# Shaping an antibody around a loop asparagine of methionyl-tRNA formyltransferase

An asparagine, able to both donate and accept hydrogen bonds, stands in a surface loop of the target, methionyl-tRNA formyltransferase from Enterobacteriaceae. The binder is an antibody Fv. All structures and binding outcomes here are computed; none is measured.

Target sequence: MKDRPVKVWKASVIDTATNAAPGTILEANKQGIQVATGDGILNLLSLQPAGKKAMSAQDLLNSRREWFVPGNRLV

Starting Fv: VH: QVQLQQSGAELVRPGASVTLSCKASGYIFTAYYIHWVKQTPVHGLEWIGTIDPYEGKAAYNQKFKGKAILTAGKSSSTAYMELRSLTSEDSAVYYCTGYALYLHYWGQGTLVTVSA VL: DVVMTQTPLSLPVSLGDQASISCRSSQSLLRPFGNNLLHWYLQKPGQSPNLLIYKASNRASGVPDRFSGSGSGTDFTLKISRVEAEDLGVYFCSQFLSTRVTFGGGTKLEIK

Numbering is sequential along each chain. Binder residues are marked heavy or light, and each trial edits the template, the best design so far.

Initially, heavy Y33, H35 and A100 hydrogen-bond to the asparagine, target N19. On one side, heavy D52 and E55 form salt bridges with target R73; on the other, light R31 pairs with target D15 and D39.

## Trial 1: heavy Y32->E/heavy Y102->G/light L37->R

This variant scores below the template and has no reliable pose. In the template, heavy Y32 packs against target N19 and L26, while light L37 rests on target T16 and heavy Y102 grazes it. Charging two packing residues and deleting a ring may weaken this cover.

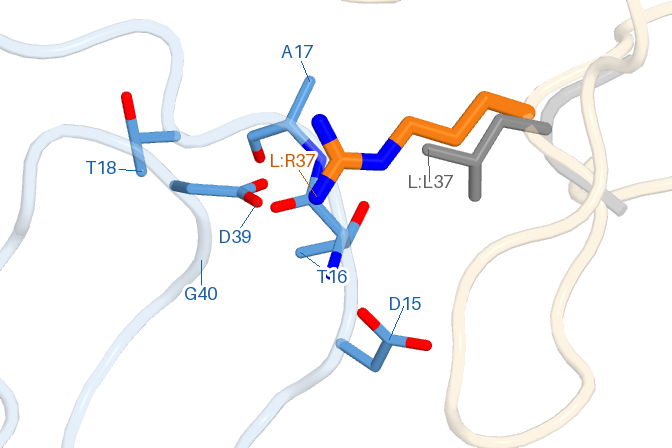
Light L37->R is overlaid on the template pose near target T16, with the old side chain gray, the new one orange and target residues blue. These views use one predicted model apiece and draw its polar contacts as dashes; the text follows the consensus of the predictions, so the two can differ.

## Trial 2: heavy I28->D/heavy Y33->F/heavy L103->I

Predicted affinity decreases, and the pose becomes uncertain. Heavy Y33 lies along target N19, A20 and A21 and hydrogen-bonds to the A21 backbone, which phenylalanine's ring cannot do. Aspartate may also be a poor substitute for heavy I28 against nonpolar target P70. Heavy L103 only brushes target N19.

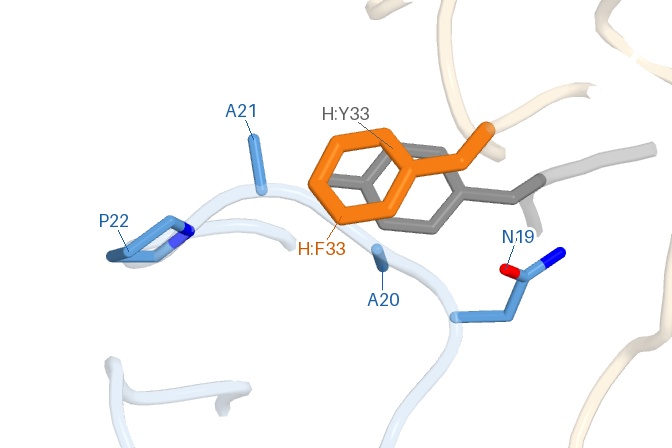
Heavy Y33->F is shown beside target N19 through P22.

## Trial 3: heavy Y99->F/light L97->Y

The pair scores above the template and is carried forward. Before and after, heavy position 99 in CDR-H3 just grazes target N19, and light position 97 in CDR-L3 does the same at target A17. These contacts do not explain the gain.

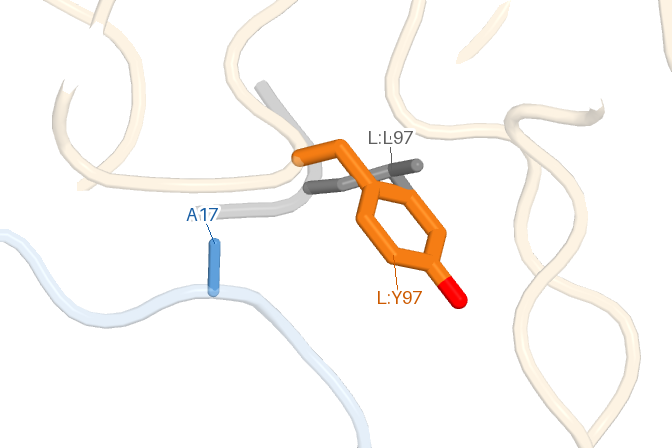
Light L97->Y appears near target A17.

## Trial 4: heavy D52->A/light G34->R

Predicted affinity decreases sharply, with no dependable pose. Alanine cannot supply the salt bridge from heavy D52 to target R73. Light G34 has little contact with target D15, but replacing a flexible glycine could also strain CDR-L1.

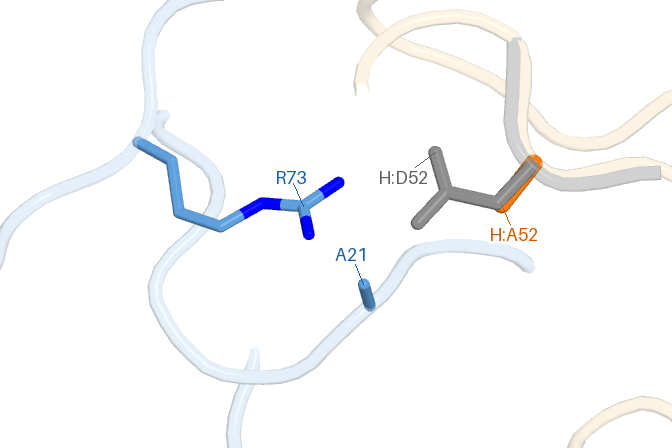
Heavy D52->A is overlaid on the template pose near target A21 and R73.

## Trial 5: heavy Y33->L/light R31->S

This design scores far below the template and cannot be placed with confidence. Leucine lacks the ring and hydroxyl that heavy Y33 presents to the target N19 loop. Serine lacks the charge that pairs light R31 with target D15 and D39. Either loss could account for the drop.

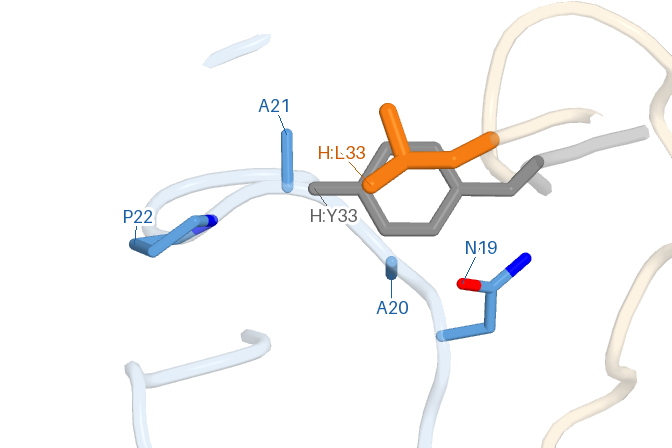
Heavy Y33->L is drawn with target N19 through P22.

## Trial 6: heavy I28->L/heavy D52->P

A large decrease in predicted affinity follows, and the pose is unresolved. Leucine keeps a hydrophobic group at the position facing target P70. Proline is the likelier cause, since it removes the acid opposite target R73 and constrains the CDR-H2 backbone.

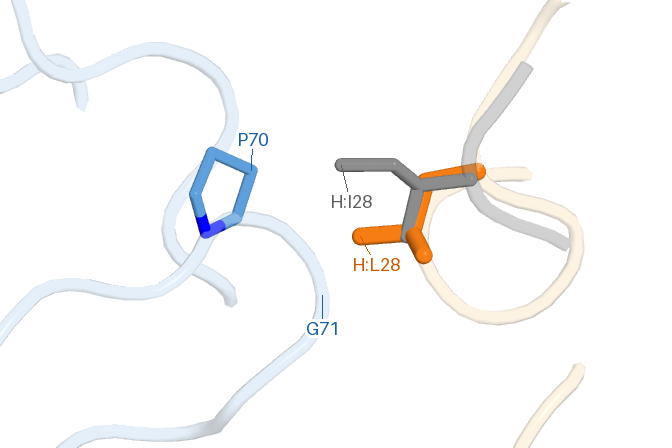
Heavy I28->L is shown near target P70 and G71.

## Trial 7: heavy T30->Q/light N35->Y

The variant scores about level with the template, which stays. Heavy Q30 packs against target G71, replacing threonine's hydrogen bond to that backbone. Light Y35 gives up asparagine's bond to the target D15 backbone, but covers target D15 through A17 and hydrogen-bonds to D39. Light R31 meanwhile loses its salt bridge to target D15, so gains and losses may cancel.

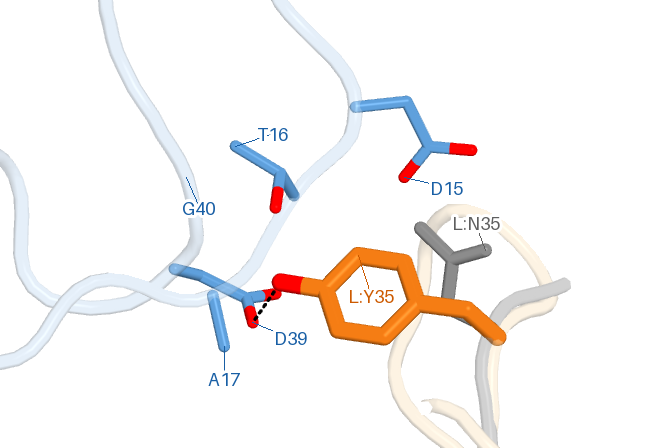
Light N35->Y is shown near target D15, T16, A17 and D39, with the old binder overlaid on the new pose.

## Trial 8: heavy Y32->S/light P32->D

These edits score well below the template, leaving no credible pose. Serine is probably too small to reproduce the packing of heavy Y32 on target N19 and L26. Light P32 only skims target D15, but an aspartate there could repel it and loosen the loop.

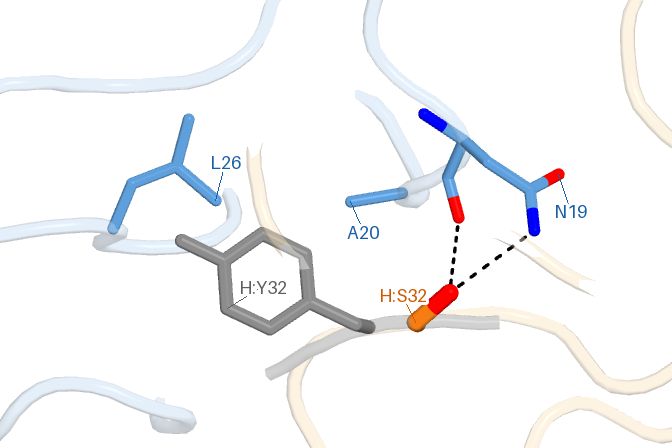
Heavy Y32->S appears with target N19, A20 and L26.

## Trial 9: heavy Y54->N/heavy E55->T/light G34->H

Predicted affinity decreases, again without a trustworthy pose. Heavy Y54 and E55 both pack against target R73, and the glutamate adds a salt bridge. Smaller, neutral replacements plausibly hold the arginine less well, though histidine replacing the light glycine near target D15 may contribute.

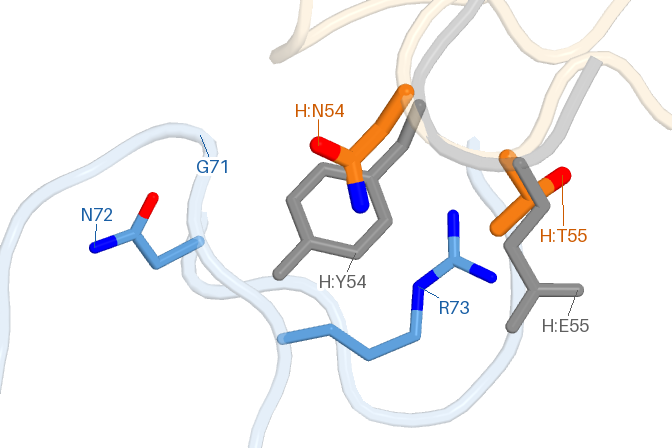
Heavy Y54->N/E55->T is overlaid on the template pose near target G71, N72 and R73.

## Trial 10: heavy I28->N/heavy T30->Y

Predicted affinity increases greatly, making this the new template. Heavy N28 hydrogen-bonds to target N72, where isoleucine had packed on P70. Heavy Y30 bonds through its backbone to target R73, replacing threonine's bond to the G71 backbone.

Nearby, heavy A31 gains backbone hydrogen bonds to target A21 and T24 and packs on T24, while heavy Y32 leaves target N19 and L26. The benefit may therefore come from reseating CDR-H1 as a whole, and neither edit can be credited alone.

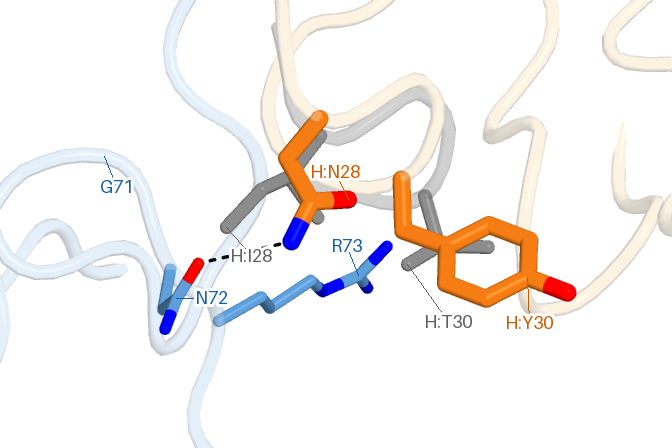
Heavy I28->N/T30->Y is shown with target G71, N72 and R73, the old binder overlaid on the new pose.

## Trial 11: light N35->S/light T99->Y

The result scores below the template. Light S35 loses asparagine's hydrogen bond to the target D15 backbone, perhaps because it is too short. Light Y99 adds only a glancing contact with target G38, where threonine had no steady partner.

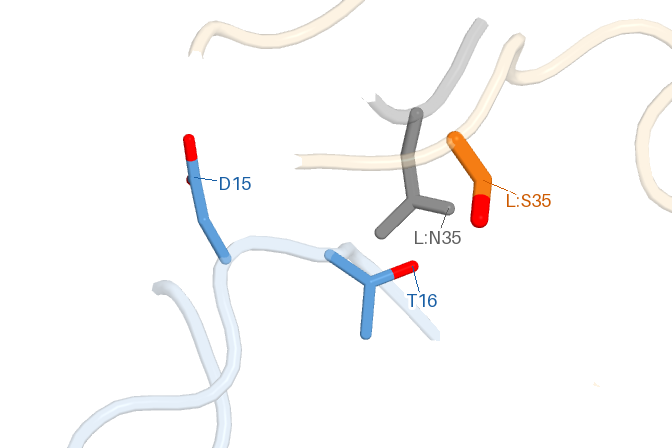
Light N35->S is drawn beside target D15 and T16.

## Trial 12: heavy Y102->F/light Y97->V

Predicted affinity is essentially unchanged, and the template is retained. Heavy F102 packs on target T18 just as tyrosine does, suggesting that the hydroxyl is dispensable. Light V97, like the tyrosine it replaces, makes only marginal contact near target A17.

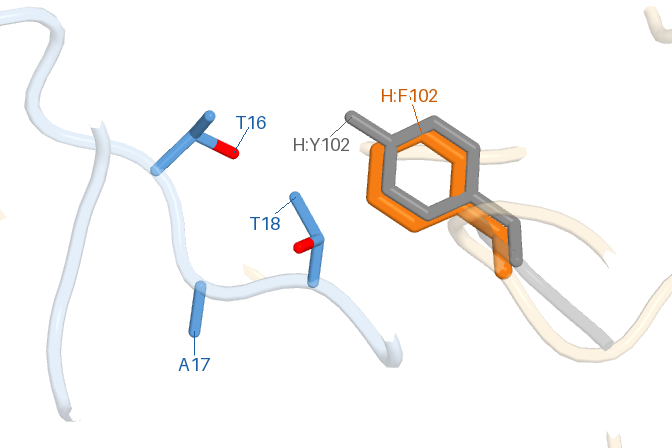
Heavy Y102->F appears with target T16, A17 and T18.

## Trial 13: heavy A31->V/heavy Y32->R

This pair scores far below the template, and the pose shifts. Heavy V31 packs on target L26, P70 and G71, abandoning alanine's bonds to A21 and T24. Heavy R32 trades packing on target A20 for L26 and a bond to the T18 backbone. Heavy N28 and Y30 also lose their bonds to target N72 and R73. Branched valine, long arginine or both may prevent CDR-H1 from seating closely.

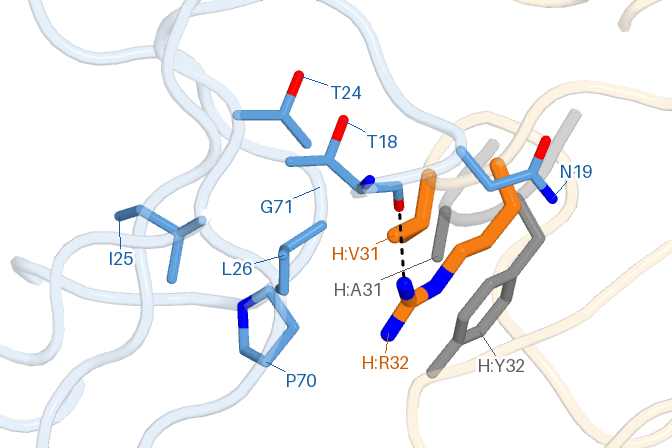
Heavy A31->V/Y32->R is shown near target T18, T24, L26 and P70, with the old binder overlaid on the new pose.

## Trial 14: light F33->R/light N35->D/light S98->Q

Predicted affinity increases, and all three edits enter the template. Light R33 keeps phenylalanine's contacts with target D15 and adds a hydrogen bond to the V13 backbone. Light D35 exchanges the bond to the target D15 backbone for packing and a hydrogen bond at T16. Light Q98 merely brushes target G38 and D39, as serine did A17. The new CDR-L1 bonds are a plausible source of the gain.

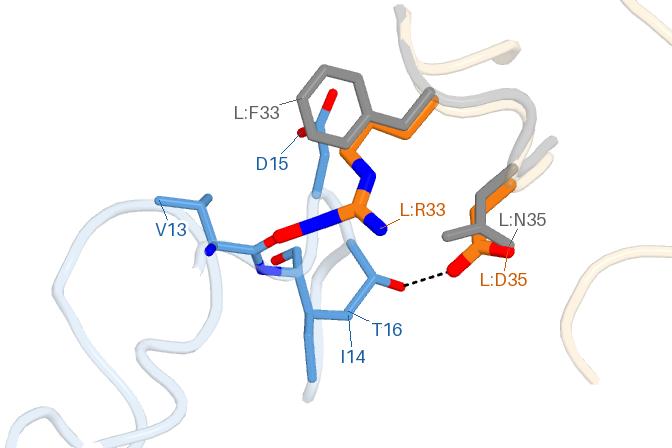
Light F33->R/N35->D is drawn along target V13 through T16.

## Trial 15: heavy Y30->R/heavy L101->F

The variant scores far below the template. Heavy R30 loses the backbone bond to target R73 and brings a like charge near it. Heavy F101 keeps leucine's packing on target T18 and reaches L26, but its backbone bond to N19 disappears, as do those from heavy G98 and A100. The larger ring may push CDR-H3 off the asparagine.

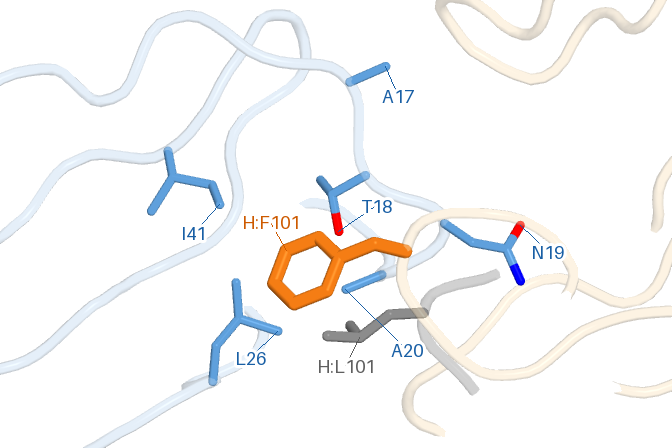
Heavy L101->F is shown near target T18, N19 and L26.

## Trial 16: light D35->R/light F96->E

Predicted affinity decreases steeply, and no convincing pose emerges. Arginine reverses the charge of light D35, the partner of target T16, close to light R31 and R33. Glutamate replaces the light F96 ring that packs on target T18 and N19, where a charge may be costly to bury.

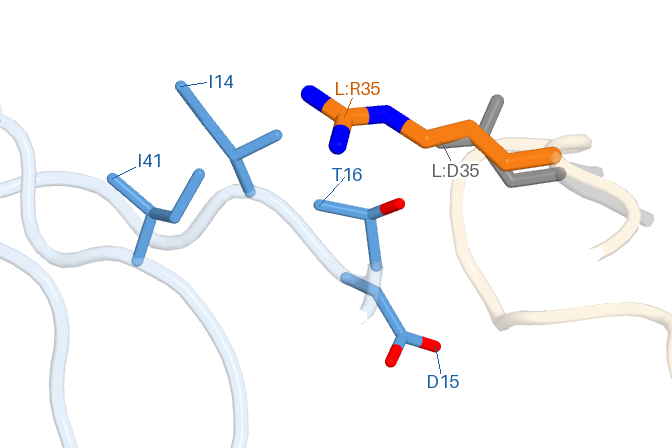
Light D35->R is overlaid on the template pose near target D15 and T16.

## The resulting design

The best design comes from trial 14 and carries heavy I28->N/T30->Y/Y99->F and light F33->R/N35->D/L97->Y/S98->Q. It scores far above the starting Fv, with a confidently predicted interface.

Final Fv: VH: QVQLQQSGAELVRPGASVTLSCKASGYNFYAYYIHWVKQTPVHGLEWIGTIDPYEGKAAYNQKFKGKAILTAGKSSSTAYMELRSLTSEDSAVYYCTGFALYLHYWGQGTLVTVSA VL: DVVMTQTPLSLPVSLGDQASISCRSSQSLLRPRGDNLLHWYLQKPGQSPNLLIYKASNRASGVPDRFSGSGSGTDFTLKISRVEAEDLGVYFCSQFYQTRVTFGGGTKLEIK

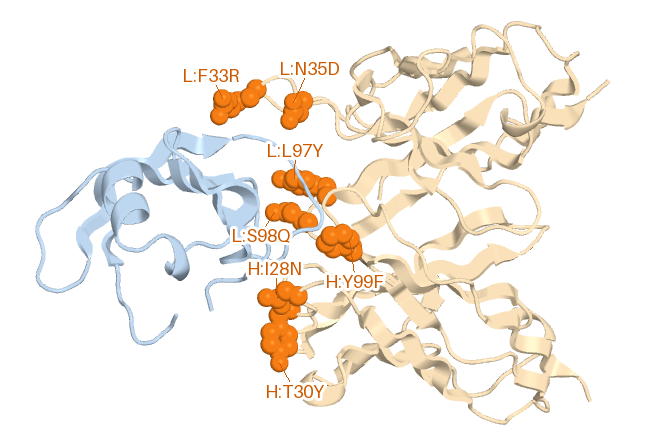
The final complex has the target in pale blue, the binder in pale orange and the side chains that differ from the start as orange spheres.

## What this target wants from a binder

Because every trial combines edits, preferences at single positions remain inferences. The predictions favor enclosing target N19 with hydrogen bonds from heavy H35 and the backbones of heavy Y33, G98, A100 and L101. Around it they favor tyrosine at heavy 32 and 33, leucine at heavy 101 and phenylalanine at light 96. Either tyrosine or phenylalanine serves at heavy 102, against target T18.

Toward target N72 and R73, the favored arrangement is heavy N28 with Y30, an acid at heavy 52, and a small alanine at heavy 31 against target T24. Along target V13 through T16, it is arginine at light 31 and 33, with aspartate at light 35.

The predictions disfavor stripping acids or adding positive charge near target R73, enlarging heavy A31 or L101, replacing light G34, and putting charges in place of the packing residues around the central loop. Above all, they favor side chains that let the binder's backbone keep its hydrogen bonds to the target.